User: Two neighbouring phenylalanines on a helix stand out at this site on a zeta toxin family protein from Bacillales, and a nanobody is modelled against them. The sequences, numbered sequentially along each chain, are these.
Target: MNFIPTAVQYQKQSEYVQERKVLHSLIIDRNTINRVSKTPASAVLTAGGSGSGKSFFVNEFFLNSTEENYVLIDSDNIKEELPEYVEAVKNKNLDAADIVHKESGHIADSLLQFCISNSYSFIYDGTMSNYEKYDTLITNLKKSQFNISALYVDIDVDVALGRALTRAQVTGRAVPEHVIKETNLMSAKTFHKLFSRFDEAILFNNSKTIGSKDSMSPFAIKEHRKIKPVNFEEYQLFLQKVNS
Starting nanobody: QVQLVESGGGVVQTGDSLMLSCTVSGHTFSKYDLGWFRQTPRKQREFVAAISSVLRYRIYGNSVKGRFTVSRDNAKNMVYLRMNSLKPEDTAVYFCAVNVDGAGNLEKPESYNYWGQGTQVTVSS

Co-folded model of the target and the binder:
């Protein structure tokens, strides 16, 4: 253990010190500038294991392809707004992500609650590997009259492992192999188990799009209560994972 | 039966902007995939842009990305194609198309059930 997490360093009696609360508020303000309340607002929940390329898809393809002005809620992006992370990455410290991990999650949770309370449309960038967390979130979103959509990115686990290794060398964020394997499987199972609770869903496969910026075509789409396979082979690979 | 009527074509100069409109008949317009394609003589129909029925996800052909914008108005049953920074290479007959079943491969003409008659766009040097 060669570091003190910022969530430990800046909390007293389970509450962030005032100077750090001000930083959290500034981060929330920057992420919500120019947003307008809607009724109904839209919540887009991402799903897909670590290393799936989900964040690249969201940031480079989906956000540029929509007219909706979503707040992006991504705890990894929030880490970059924390001075300890910036310094650790500058010093090539491989623990950079771990130093701020818990605090970035707390800020992401605060940002999420801020969007829900103000009826701002948002994208929640997560793996959807924790059933209870997402079941509770969906219940809260329904109570707040959000339209709920999901974006699932499937990937062959060996491809995900290779991509995660490469990403760790560039970003200083190392994701353990067992986490990649677990989130790959559990995101598929959880997404499938919550399927009936989404108003819409689009399922993509990112196993074959190495180094390409071409348009992704979905392999299945959900409208209301029905799933419509578009690419049968990729849909069967997804179902095999779900049933494993 | 779904009917599509394009409008807004014409002759413009290089660098100009133009907006195409397509009126789509139908009771469930909000559930359609909507696409724009273009064709020059003796060439296959080229994908230009589409907007999905789901999440209103938009995609663009590589030759128009960054210059063209597709949008829809569910209240008016209309789909639009705003074309900025037009080039002579954009000269073509532009077709709007719908997939009434949704959930199609947006870039493939085969995914669309109904097509308009087309509107000519000519971009002069």
């Amino acid at each position: 253990m060669n570091f003190i997490p910022t969530a430990v360093q800046y909390q007293k009696q389970s509450e962030y010190v005032q100077e750090r609360k001000v930083l959290h508020s500034l981060i929330i303000d920057r992420n919500t500038i120019n947003r307008v309340s809607k009724t109904p607002a839209s919540a887009v929940l991402t799903a897909g294991g670590s290393g799936s390329g989900k964040s690249f898809f969201v940031n480079e393809f989906f956000l540029n392809s929509t007219e909706e002005n979503y707040v992006l809620i991504d705890s990894d992006n929030i880490k970059e707004e924390l001075p300890e992370y910036v310094e650790a990455v500058k010093n090539k410290n491989l623990d950079a992500a771990d130093i701020v991990h818990k605090e970035s999650g707390h800020i992401a949770d605060s940002l999420l609650q801020f969007c829900i309370s103000n009826s701002y449309s948002f994208i929640y960038d997560g793996t959807m590997s924790n059933y209870e967390k997402y079941d509770t979130l969906i219940t809260n979103l329904k109570k707040s009259q959000f339209n709920i959509s999901a974006l699932y990115v499937d990937i062959d686990v060996d491809v995900a492992l290779g991509r995660a290794l490469t990403r760790a060398q560039v970003t200083g964020r190392a994701v353990p192999e067992h986490v990649i394997k677990e989130t790959n499987l559990m995101s598929a199972k959880t997404f499938h188990k919550l399927f009936s609770r989404f108003d819409e869903a689009i399922l993509f496969n990112n196993s074959k799009t190495i180094g390409s910026k071409d348009s992704m075509s979905p392999f299945a789409i959900k409208e209301h209560r029905k799933i419509k396979p578009v690419n049968f082979e990729e849909y069967q690979l997804f179902l095999q994972k779900v049933n494993s | 039966q779904v009917q599509l009527v394009e409008s807004g074509g014409g002759v413009v100069q290089t660098g100009d902007s133009l907006m195409l409109s397509c009126t789509v008949s139908g009771h469930t317009f909000s559930k359609y995939d909507l696409g724009w394609f273009r064709q020059t003589p003796r060439k296959q129909r080229e994908f230009v842009a589409a907007i999905s029925s789901v999440l209103r996800y938009r995609i663009y052909g590589n030759s128009v990305k960054g210059r063209f914008t597709v949008s829809r108005d569910n209240a008016k049953n209309m789909v639009y194609l705003r074309m900025n920074s037009l080039k002579p290479e954009d000269t073509a007959v532009y077709f709007c198309a719908v997939n009434v079943d949704g959930a199609g491969n947006l870039e493939k003409p085969e995914s669309y059930n109904y097509w308009g008659q087309g509107t000519q766009v000519t971009v002069s040097s």
What holds the two together at the start?

Expert: The phenylalanines are the target's F61 and F62. In the starting model, the binder's L55 and Y57, both in CDR2, pack on F62. L55 also reaches the target's S149 and I202, and its backbone hydrogen-bonds to E200. Next to it, V54 packs on E200, I202, I221 and E223. R58 forms a salt bridge with the target's E67. From CDR3, D101 bonds through its backbone to K228, A103 packs on I221 and K228, and E107 hydrogen-bonds to S215. All of this, structures and binding outcomes alike, is computed rather than measured, and may be mistaken.

User: Start with Y57, whose ring lies on the target's F62. I'd be very thankful if you could tell me whether the Y57D variant loses or gains affinity relative to the best design so far, which is the starting design.

Expert: It is predicted to lose affinity, so the starting design stays the best so far. The model doesn't settle on a trustworthy placement for this variant, so D57's contacts are unknown. A likely reason is that a small, charged side chain replaces an aromatic ring that sat on a greasy phenylalanine.

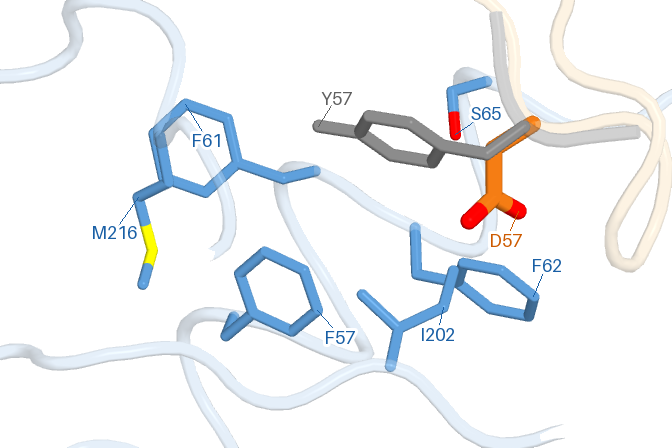
Y57D laid onto the earlier design's pose, with the old side chain gray, the new one orange and target residues including F61, F62 and I202 blue. Only one of the repeated predictions is pictured each time, with dashes for its possible hydrogen bonds; some don't hold up in repeat predictions, and the text doesn't count them.

User: Next is V54, which packs on the target's E200, I202, I221 and E223. Evaluate V54A: better binder, worse binder, or equivalent?

Expert: Worse binder, by prediction, and the starting design is kept. No reliable set of contacts comes out for A54. Alanine is still nonpolar but smaller, so it probably fills less of the space between those four residues.

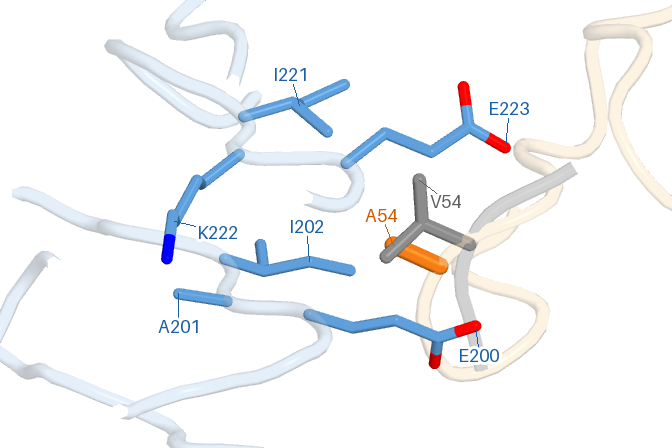
V54A, with the target's E200, I202, I221 and E223 among the residues drawn.

User: The same valine can also be made larger. Would ordering V54Y give me a better binder than I have now?

Expert: No, a worse binder is predicted, and the best design so far is unchanged. Again the modelled interface is too uncertain to read contacts from. Tyrosine is much bulkier than valine and may not fit where V54 sat. Taken with V54A, this suggests that size matters in both directions here.

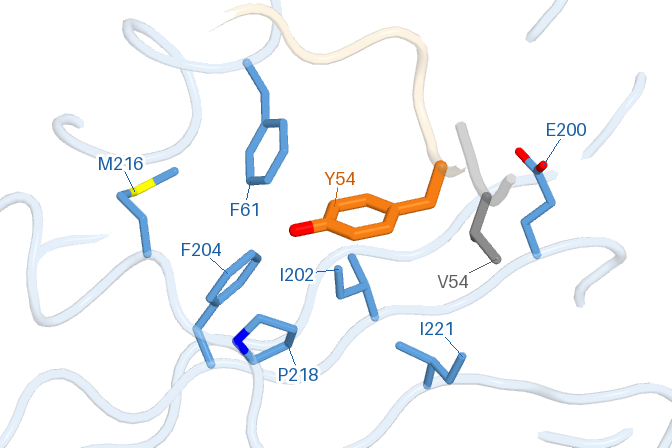
V54Y, with the target's E200, I202, I221 and F204 among the residues drawn.

User: Back to Y57 and its packing on F62. If the binder carried Y57T, would its binding to the target get stronger?

Expert: No, the prediction is that it would weaken instead, so Y57 stays. The model gives no dependable position for T57. Threonine has no charge, so charge alone can't explain the losses at this position; the missing aromatic ring is the likelier common cause.

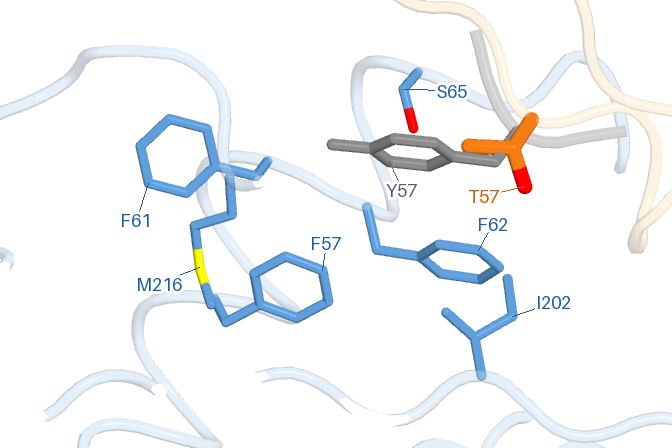
Y57T laid onto the earlier design's pose, with the target's F61, F62, I202 and M216 among the residues drawn.

User: L55 packs on the target's F62, S149 and I202, and its backbone hydrogen-bonds to E200. If you can, please tell me: with the L55T variant, does the binder become less sticky toward the target?

Expert: Yes, it is predicted to be less sticky, and the starting design remains the best so far. What T55 would touch can't be said with confidence. Threonine is smaller than leucine and carries a polar hydroxyl, which probably suits the surface of F62 and I202 less well.

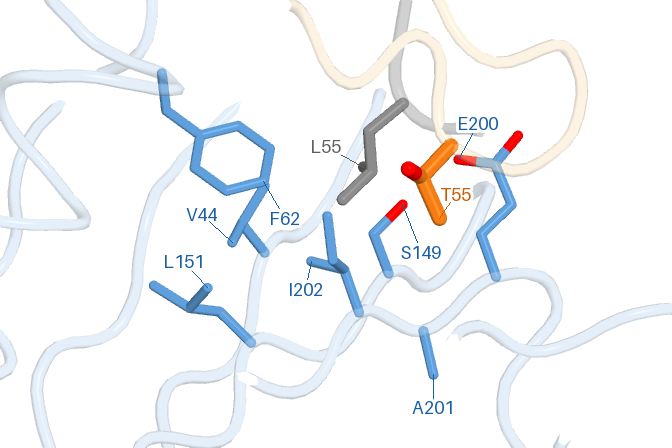
L55T, with the target's F62, S149, E200 and I202 among the residues drawn.

User: Consider serine in place of Y57, the residue on F62. I'd be very thankful if you could tell me whether the Y57S variant loses or gains affinity relative to the best design so far.

Expert: It loses affinity, according to the prediction, and isn't carried forward. The placement of S57 is unsure, so no replacement contacts can be named. Serine is small and polar and, like the other replacements so far, offers no ring to lie against F62.

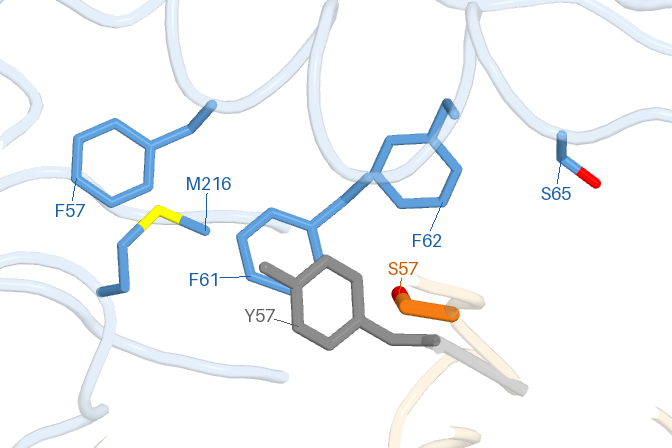
Y57S, with the target's F61, F62, S65 and M216 among the residues drawn.

User: Proline is nonpolar, unlike serine. With Y57 still packed on F62 in the current model, evaluate Y57P: better binder, worse binder, or equivalent?

Expert: A worse binder is expected, and the starting design holds its place. The model is not sure how this variant would sit. Proline is nonpolar but not aromatic, so greasiness alone doesn't seem to replace the tyrosine. Its stiff backbone might also disturb the loop, though the contacts can't confirm that.

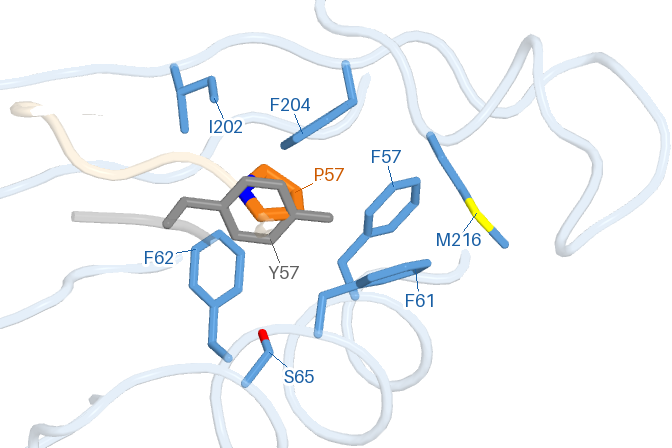
Y57P, with the target's F61, F62, I202 and F204 among the residues drawn.

User: Now a long, charged side chain at L55, which touches F62, S149 and I202. Would ordering L55K give me a better binder than I have now?

Expert: No, the prediction is a worse binder, and L55 is retained. No contacts for K55 can be trusted. Lysine has length, but its positive charge is probably costly against a mostly nonpolar surface. Threonine is uncharged and also lost here, so polarity in general looks unwelcome.

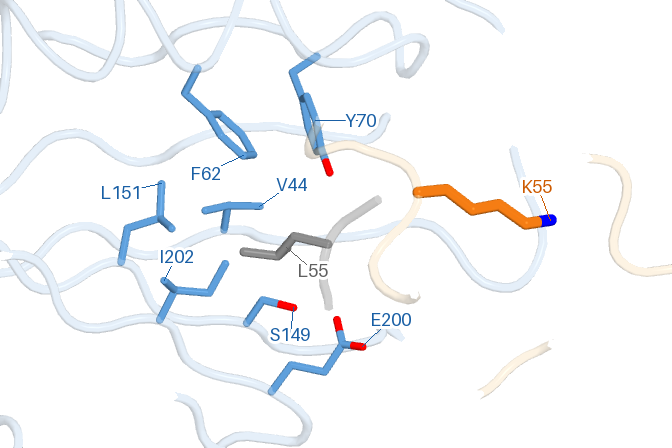
L55K laid onto the earlier design's pose, with the target's F62, S149, E200 and I202 among the residues drawn.

User: I59, also in CDR2, makes only slight contact with the target's S215. If the binder carried I59P, would its binding to the target get stronger?

Expert: No, it is predicted to weaken, and the best design so far stands. The variant's pose is too uncertain to describe. So slight a contact with S215 hardly explains the loss. Proline restricts the backbone, and a disturbed CDR2 is a plausible reason, but only an inference.

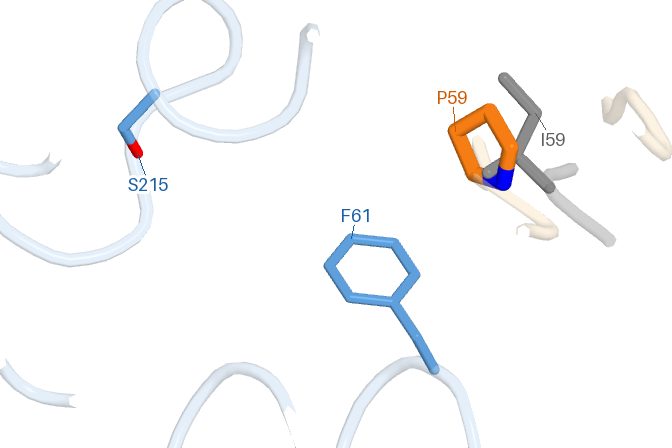
I59P, with the target's F61 and S215 drawn.

User: Take the same isoleucine to arginine. If you can, please tell me: with the I59R variant, does the binder become less sticky toward the target?

Expert: No, about equally sticky by prediction, so the mutation isn't carried forward. Here the model does show new contacts: R59 forms a salt bridge with the target's E60 and packs on F61 and M216. Y57 also packs on F204, and the binder's K65 pairs with E60. But D101 loses its backbone hydrogen bond to K228, which may offset part of the gain.

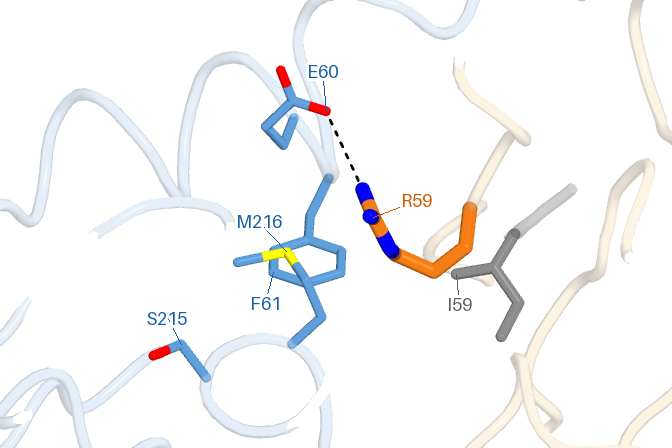
I59R, with the target's E60, F61, S215 and M216 drawn.

User: In CDR3, K108 has no steady contact with the target. I'd be very thankful if you could tell me whether the K108Y variant loses or gains affinity relative to the best design so far.

Expert: It gains affinity, and the predicted gain is large. K108Y is carried forward as the new best design so far. Y108 packs on the target's K213 and hydrogen-bonds to D214, so a ring with a hydroxyl seems to use a spot that lysine left empty. The whole pose also shifts: Y57 adds packing on F204 and a side-chain hydrogen bond to the backbone of M216, L55 moves from F62 to F61, and A103 leaves K228. The gain can't be pinned on Y108's own contacts alone.

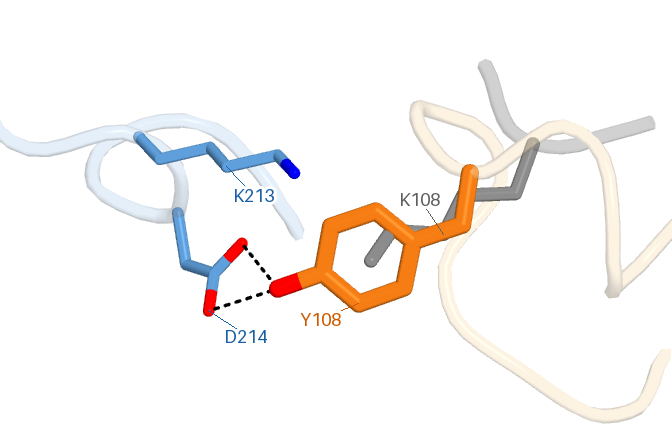
K108Y, with the target's K213 and D214 drawn.

User: With Y108 in place, the neighbouring E107 hydrogen-bonds to the target's S217. Evaluate E107Q: better binder, worse binder, or equivalent?

Expert: Better binder, by prediction, so E107Q joins K108Y in the best design so far. The side chain of Q107 hydrogen-bonds to the backbone of K213 and packs on that residue. Glutamine keeps nearly the same size and can still hydrogen-bond without the negative charge, which may suit this spot. Elsewhere, the binder's R56 gains a salt bridge with the target's E68.

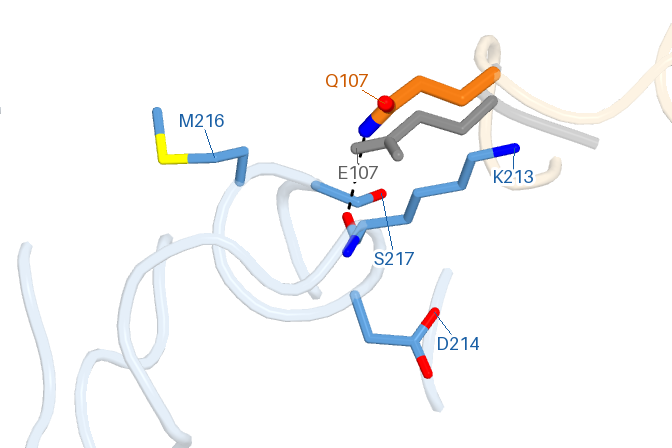
E107Q, with the target's K213, D214, M216 and S217 drawn.

User: N105 hydrogen-bonds to the target's D214 in that design. Would ordering N105S give me a better binder than I have now?

Expert: No, a worse binder is predicted, and N105 is kept. S105 only grazes the target's S217 and V230. Serine is shorter than asparagine, which probably explains the lost bond to D214. The neighbours change too: Q107 switches from the backbone of K213 to S217, and Y108 no longer packs on K213.

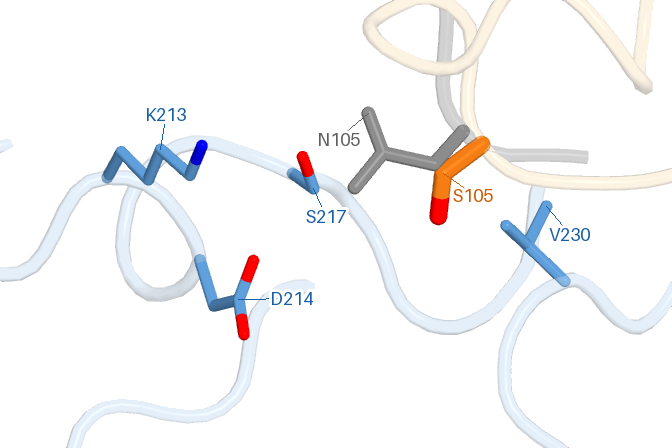
N105S, with the target's K213, D214, S217 and V230 drawn.

User: L55 now packs on F61, S149 and I202, with its backbone bonded to E200. If the binder carried L55I, would its binding to the target get stronger?

Expert: Yes, it is predicted to get stronger, and L55I is carried forward. I55 packs on the target's F62, S149, L151, E200 and I202, though the backbone bond to E200 is gone. Isoleucine is as greasy as leucine but differently branched, which may fit this surface better. The pose shifts as well: R56 trades E68 for E200, Y57 packs on F62 and R58 pairs backbone to backbone with F61, while V54 gives up E200 and I202. The contacts don't show which change matters most.

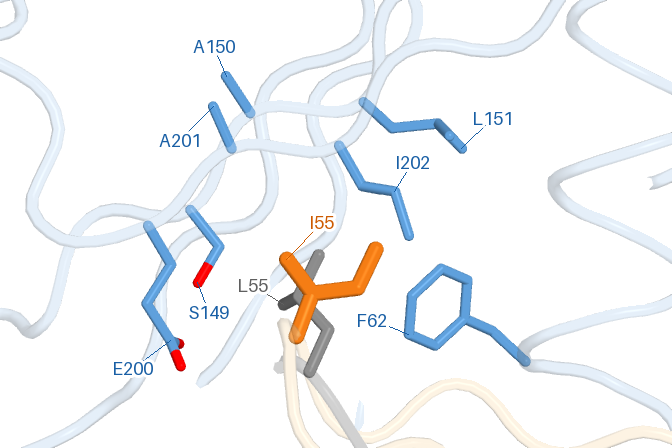
L55I, with the target's F62, S149, L151, E200 and I202 among the residues drawn.

User: Which design is the overall best, and what does this target want from a binder?

Expert: The overall best carries L55I/E107Q/K108Y and is predicted to bind far better than the start.
Final nanobody: QVQLVESGGGVVQTGDSLMLSCTVSGHTFSKYDLGWFRQTPRKQREFVAAISSVIRYRIYGNSVKGRFTVSRDNAKNMVYLRMNSLKPEDTAVYFCAVNVDGAGNLQYPESYNYWGQGTQVTVSS

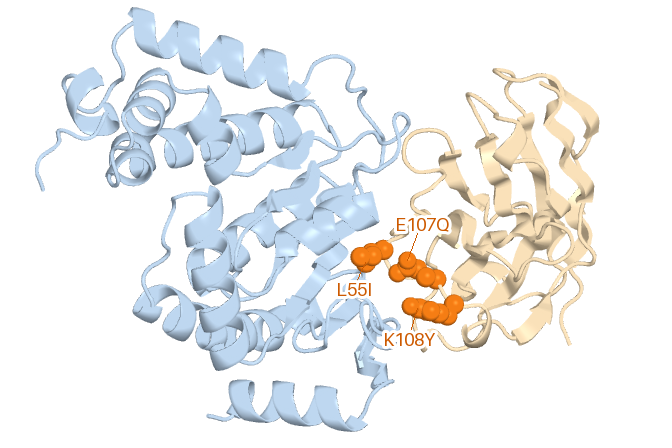
The whole final complex, with the target pale blue, the binder pale orange and the changed side chains as orange spheres.

The predictions favor a greasy CDR2 centred on the target's F61, F62 and I202. Position 55 wants a nonpolar, branched side chain: isoleucine beats leucine, while threonine and lysine lose. Position 57 wants tyrosine's ring, since aspartate, threonine, serine and proline all lose; other aromatics are untested. At 54, valine beats both smaller alanine and larger tyrosine. Position 59 tolerates arginine without gain, but proline is best avoided.

Around that core, the target's acidic residues suit positive charge. In the final model R56 pairs with E200, R58 with E68, K65 with E60 and R82 with E67, though none of these four was varied.

In CDR3, the stretch around the target's K213 favors tyrosine at 108 and asparagine at 105, where shorter serine loses. Glutamine is favored over glutamate at 107, but it has no listed contact in the final model, so the reason remains open. E110 pairs with K213, also untested. Because the pose moved with K108Y and again with L55I, credit for those gains belongs to the rearranged interface as much as to any single contact.